The target is a Roadblock/LAMTOR2 domain-containing protein from the Asgard archaea. Its binding site spans a helix and the neighboring strands, with a hydrophobic middle and polar and charged residues around the edges.

Target sequence: MGMCKNMPAMPKREIFEQIIQNITSKYPDVYAALFISPEGFPINSWGLSMERAEEVSALLSSLIGKTKEIIFQVKEGADMQFIDVQTTQGRIRIAPQPEYILVTMAHA

The starting minibinder, 65 residues long: MSKIEKILAKAKENLEKNKFTDKELMKSFRKTADDVTEQAEKDGKTKWETIDSLSKVIYIYLKFA

This is the structural model for those sequences.
């Protein structure tokens, strides 16, 4: 069964919540924000249902892993800074950090 | 070192040299996040660059949370 021991403590959870609030209150064109754990689970989300956040987290974790593999094959020693996905409806920015991934979605 | 990098380095130094209660930690975090956002605007950074910088604030503070 899954082990939930290492869930973020209250200050850690509040840190994630505060940044989502800062982003969403400052940038009205942002319609979703999501923090993803290294294991591919949502830590916090805004603008997405929990079900959607879980689906997106799994997909984006796979994308990040594959993208790192591609970078290693093409340019040894390079590290990913972010992934930008430009769509006709807006932009999705994926910013991986060692212990979490921040995903921000904004209208065009 | 950029001005934003100096803000982050100072925040990290303060966290390393002091003991913070959870309340003090969150107050420091909010102040640092606000300072980074303000400096990014002064530097002419895009929304996306500002968001990237805010992500770095989290990384620093998680070590002490």

All structures and outcomes here came from computation, not from experiment. Each variant was built on the best design so far, called the baseline, and ranked against it.

## Variant 1: T37Y and S55T

T37Y with S55T, against this target: a probable impairment. In binder helix 2, Tyr37 rested on the target's Lys26, as threonine had. In helix 3, Thr55 reached the target's Leu102 and kept a backbone hydrogen bond to Tyr100, but lost serine's side-chain bonds to Gln97 and Tyr100. The salt bridge from binder Glu41 to target Lys26 also disappeared, so lost polar contacts may explain the drop.

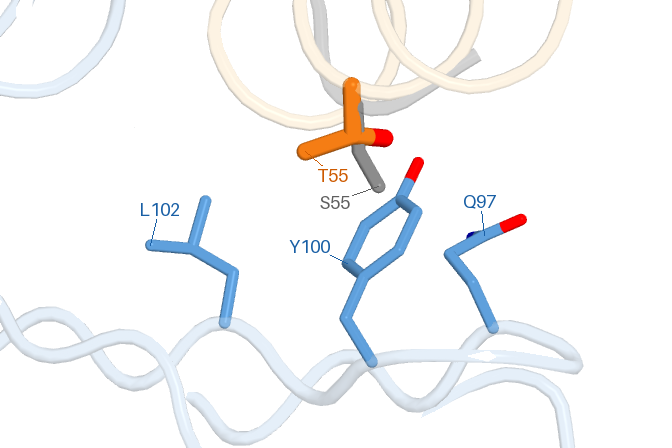
S55T beside target Gln97, Tyr100 and Leu102, with the old side chain gray, the new one orange and target residues blue. Throughout, dashed lines are the polar contacts of just the one model drawn; only those that persist from model to model count as bonds in the text.

## Variant 2: D52Y and L62Y

D52Y and L62Y in the binder were predicted to weaken binding severely. On helix 3, Asp52 had paired with the target's Arg93, while Leu62 lay against its Lys12, Phe16 and Tyr100. The variant could not be placed reliably, leaving lost charge and added bulk as untested explanations.

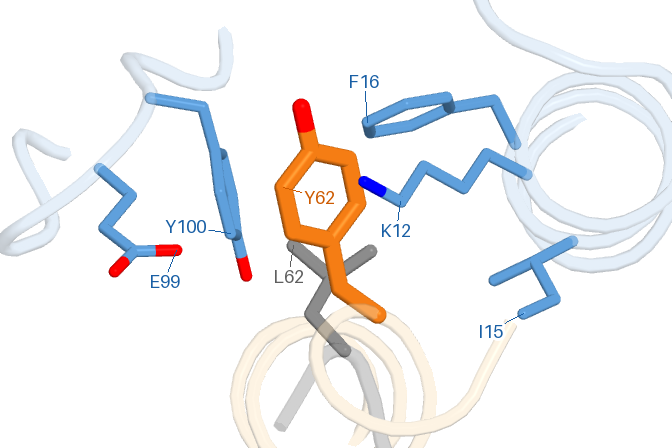
L62Y with target Lys12, Phe16 and Tyr100.

## Variant 3: R30K and K47R

Scoring R30K with K47R suggested much poorer binding. Binder position 30, in helix 2, still touched the target's Gln18. Position 47, in helix 3, still met the target's Tyr27 and formed a salt bridge with Asp29. The contacts did not explain why such conservative swaps cost so much.

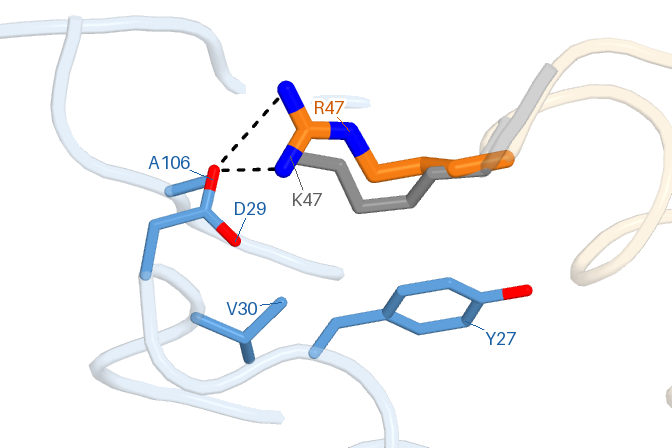
K47R with target Tyr27 and Asp29.

## Variant 4: M26D and E41N

As I read the prediction, M26D with E41N was a large loss for binding. Both sat in helix 2. Met26 had covered the target's Glu14 and Ile15, whereas aspartate only grazed Gln18, and Asn41 gave up the salt bridge to target Lys26. A short, negative side chain probably suited neither acidic Glu14 nor greasy Ile15, though either mutation could have been responsible.

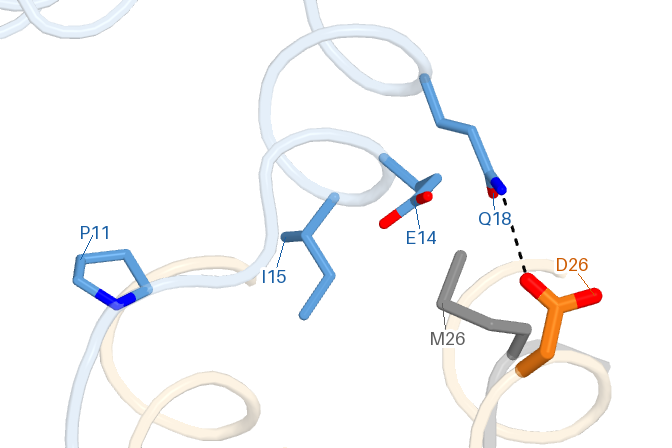
M26D with target Glu14, Ile15 and Gln18.

## Variant 5: R30W

With R30W in place, the binder was expected to hold the target far more loosely. Tryptophan kept arginine's contact with the target's Gln18 and even added a hydrogen bond to it, so the contacts offered no explanation.

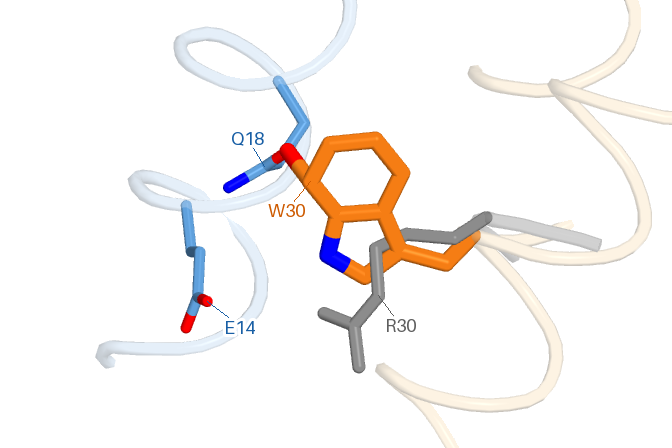
R30W with target Glu14 and Gln18.

## Variant 6: K47M

K47M against this target: probably a wash. Methionine stayed on the target's Tyr27 and traded the Asp29 salt bridge for contact with Val30. Hydrophobic packing may have offset the lost charge pair. The baseline kept its lysine.

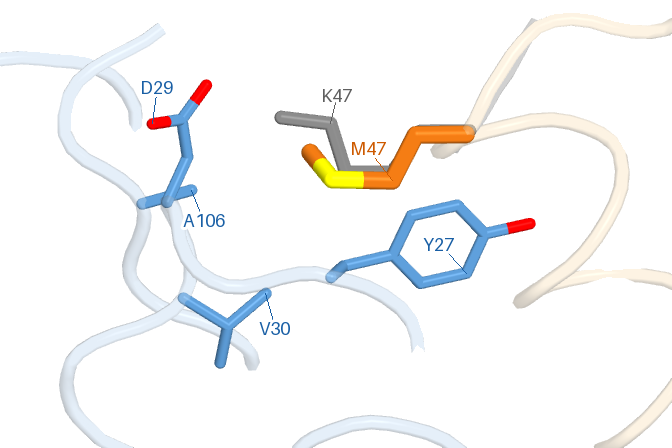
K47M with target Tyr27, Asp29 and Val30.

## Variant 7: M26D and T50M

M26D and T50M in the binder sharply weakened modelled binding. Met26 had rested on the target's Glu14 and Ile15, while Thr50, in helix 3, only brushed its Tyr27. No trustworthy bound structure emerged. A second poor result cast suspicion on M26D without isolating it, and the starting design remained the baseline.

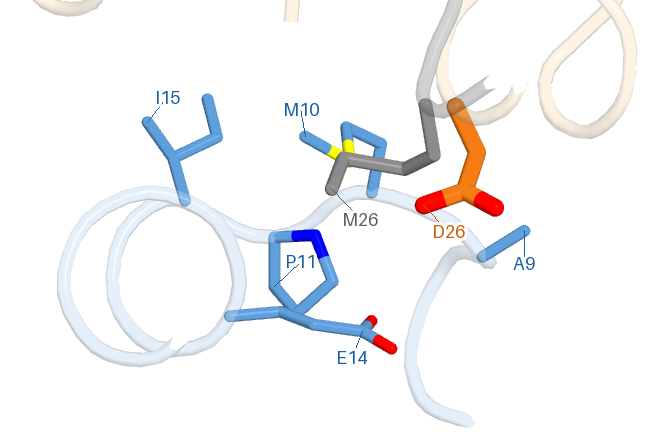
M26D with target Pro11, Glu14 and Ile15.

## Variant 8: T37I and W48D

Scoring T37I with W48D suggested better binding, and this variant became the baseline. Ile37 kept contact with the target's Lys26 and extended to Asn22. In helix 3, Trp48 had lain across the target's Arg91, Arg93, Thr104 and Ala106, whereas Asp48 formed salt bridges with both arginines. Matching their charge plausibly mattered more than covering them with a ring, although Ile37 may have shared the credit.

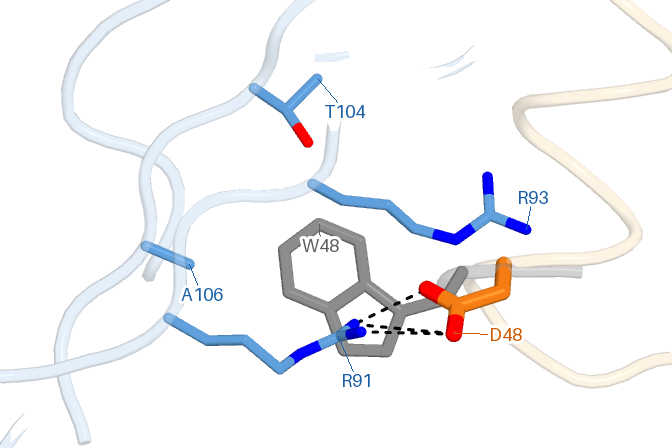
W48D with target Arg91, Arg93, Thr104 and Ala106.

## Variant 9: M26L and S28N

The way I see it, M26L with S28N was a non-event for predicted binding. Leu26 stayed on the target's Glu14 and exchanged Ile15 for Met10, one hydrophobic partner for another. Binder position 28, also in helix 2, had no stable target contact before or after. Neither mutation was kept.

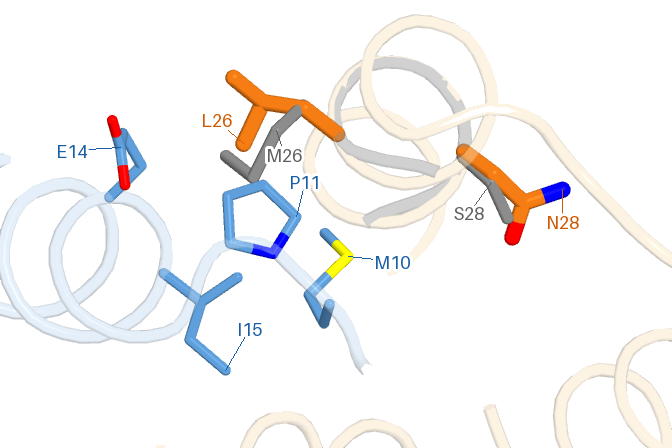
M26L and S28N with target Met10, Glu14 and Ile15.

## Variant 10: A33I

With A33I in place, the binder was expected to bind about as before. In helix 2, isoleucine settled against the target's Ile19 and Asn22, which alanine had only skimmed. Meanwhile binder Leu62 left target Ile15, and binder Lys63 lost a salt bridge to target Glu99, perhaps cancelling the benefit. Alanine stayed.

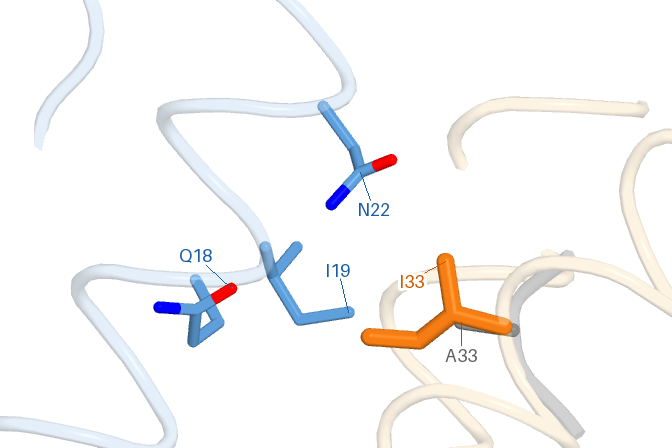
A33I with target Gln18, Ile19 and Asn22.

## Variant 11: D22L and L54R

D22L with L54R, against this target: probably a major impairment. Asp22, in helix 2, had hardly reached the target's Pro11, while Leu54, in helix 3, sat on its Ile19. Pushing a charge into that hydrophobic patch seemed the likelier problem, but the variant's placement was too uncertain to tell.

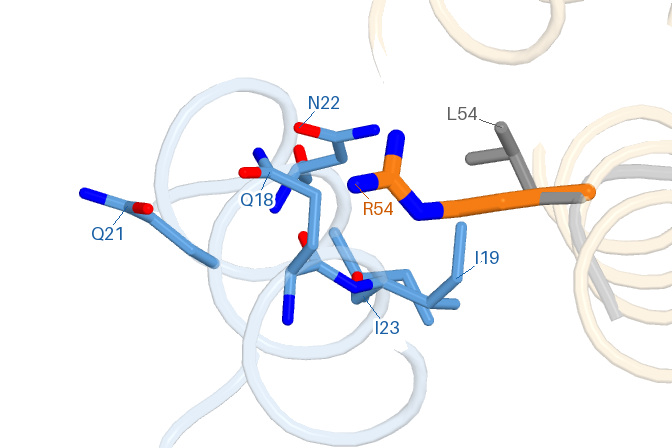
L54R laid onto the earlier design's pose, with target Ile19, Asn22 and Ile23.

## Variant 12: F29G and D48N

F29G and D48N in the binder were predicted to weaken binding greatly. Glycine removed the helix 2 ring that had covered the target's Ile15, Gln18 and Ile19, and may also have loosened that helix. Neutral Asn48 still touched the target's Arg93 but lost both salt bridges. The binder shifted on the target, and either loss could have driven the result.

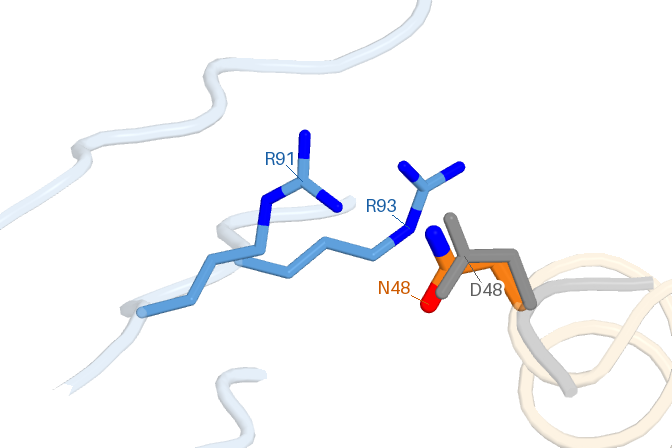
D48N with target Arg91 and Arg93.

## Variant 13: S55L and L62Q

Scoring S55L with L62Q pointed to better binding, and both joined the baseline. Leu55 kept serine's backbone hydrogen bond to the target's Tyr100 and added packing against Phe35, Gln97 and Leu102, apparently filling a largely hydrophobic space. Gln62 stayed on the target's Lys12, let go of Ile15 and Tyr100, and hydrogen-bonded to Glu99. The two contributions could not be separated.

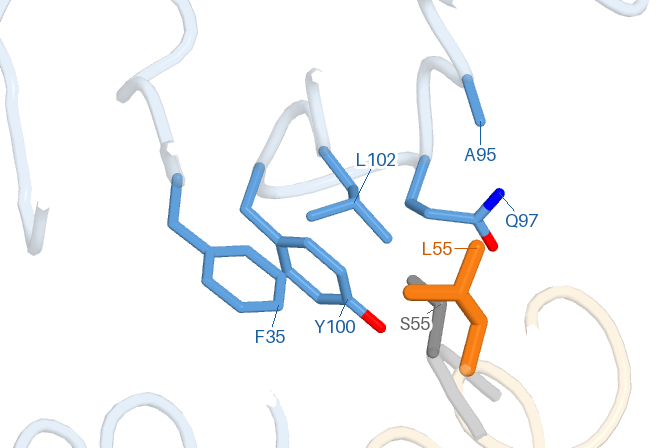
S55L with target Phe35, Gln97, Tyr100 and Leu102.

## Variant 14: I51E

To my eye, I51E was a large loss for predicted binding. In helix 3, glutamate kept isoleucine's contact with the target's Ile23 and gained a salt bridge to Arg93. That arginine already had binder Asp48 as a partner, and another charge pair probably could not repay the cost of stripping water from a carboxylate beside a hydrophobic residue.

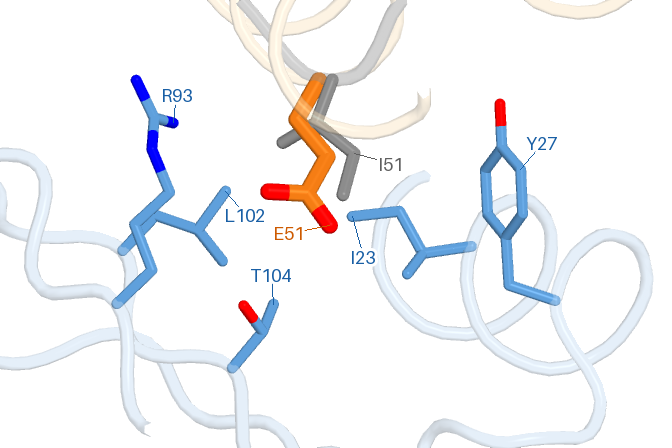
I51E with target Ile23, Tyr27 and Arg93.

## Variant 15: L55P and I58F

Once L55P and I58F were introduced, the binder was expected to bind much more loosely. Leu55 had packed against the target's strands, and Ile58, further along helix 3, had nestled among its Ile15, Phe16, Ile19, Phe35 and Tyr100. There was no dependable model of the new complex. Proline may have disrupted the helix, and phenylalanine may have overfilled the pocket.

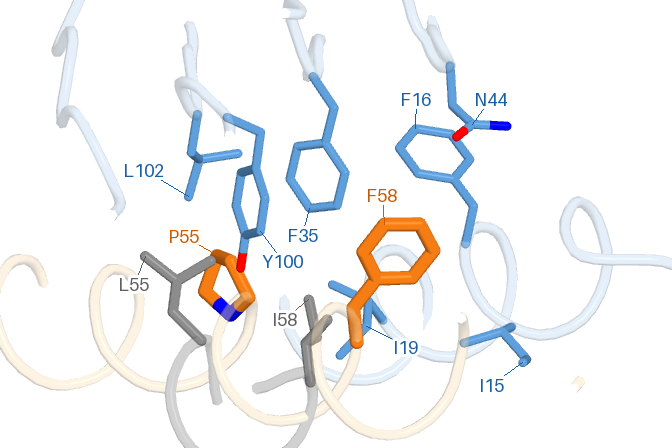
I58F and L55P with target Phe16, Ile19, Phe35 and Tyr100.

## Variant 16: Y59N

Y59N against this target: a probable improvement, and the new baseline. In helix 3, Tyr59 had made only glancing contact with the target's Tyr100. Asparagine packed against that residue and hydrogen-bonded to both it and Gln97. The compact amide seemed to fit this polar edge well enough to outweigh losses elsewhere, including the bond from binder Gln62 to target Glu99.

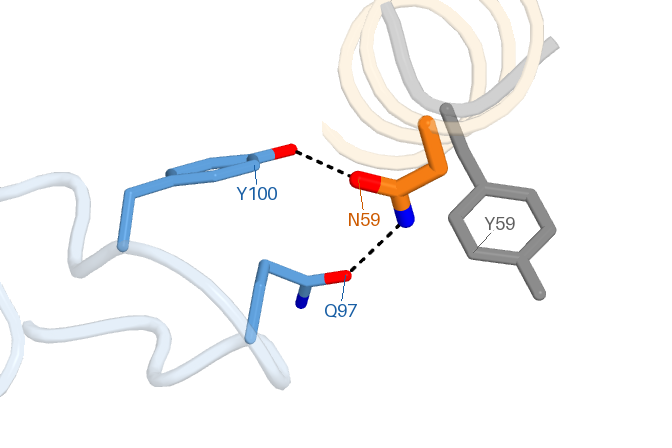
Y59N with target Gln97 and Tyr100.

## What this target wants

Variant 16 was the best design overall. It carried T37I, W48D, S55L, Y59N and L62Q, ranked far above the start, and had a confidently predicted interface.

Final sequence: MSKIEKILAKAKENLEKNKFTDKELMKSFRKTADDVIEQAEKDGKTKDETIDSLLKVINIYQKFA

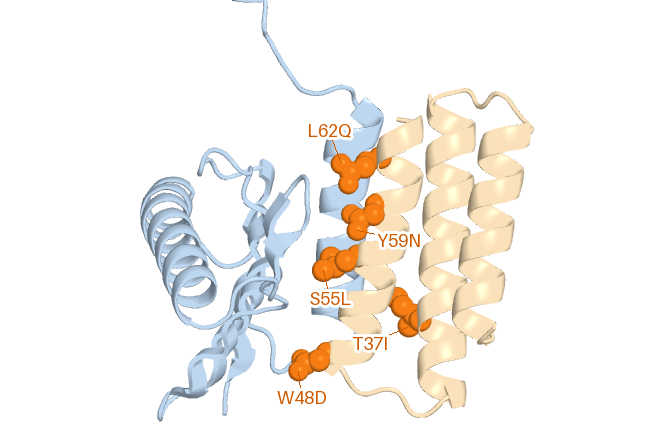
The final complex, with the target pale blue, the binder pale orange and side chains that differ from the start as orange spheres.

The predictions favored a hydrophobic center, with binder Phe29, Ile51, Leu54 and Ile58 along the target's Ile15, Ile19 and Ile23, and binder Leu55 against the strands. Toward the edges, methionine or leucine served at binder position 26, and isoleucine at 37 was part of a winning pair.

Around that center, they favored matched polar groups: binder Asp48 and Asp52 facing the target's arginine patch, and a small amide at 59 for its Gln97 and Tyr100. Glutamine was accepted at binder position 62, lysine or methionine served at 47, and position 30 did best as arginine.

The clearest things to avoid were an acid at binder position 51 and tryptophan at 30, each tested alone and each far worse despite a new polar contact. With less certainty, paired mutations also argued against charges at 26 and 54, glycine at 29, proline at 55, larger rings at 58 and 62, and removing the acids at 41, 48 and 52.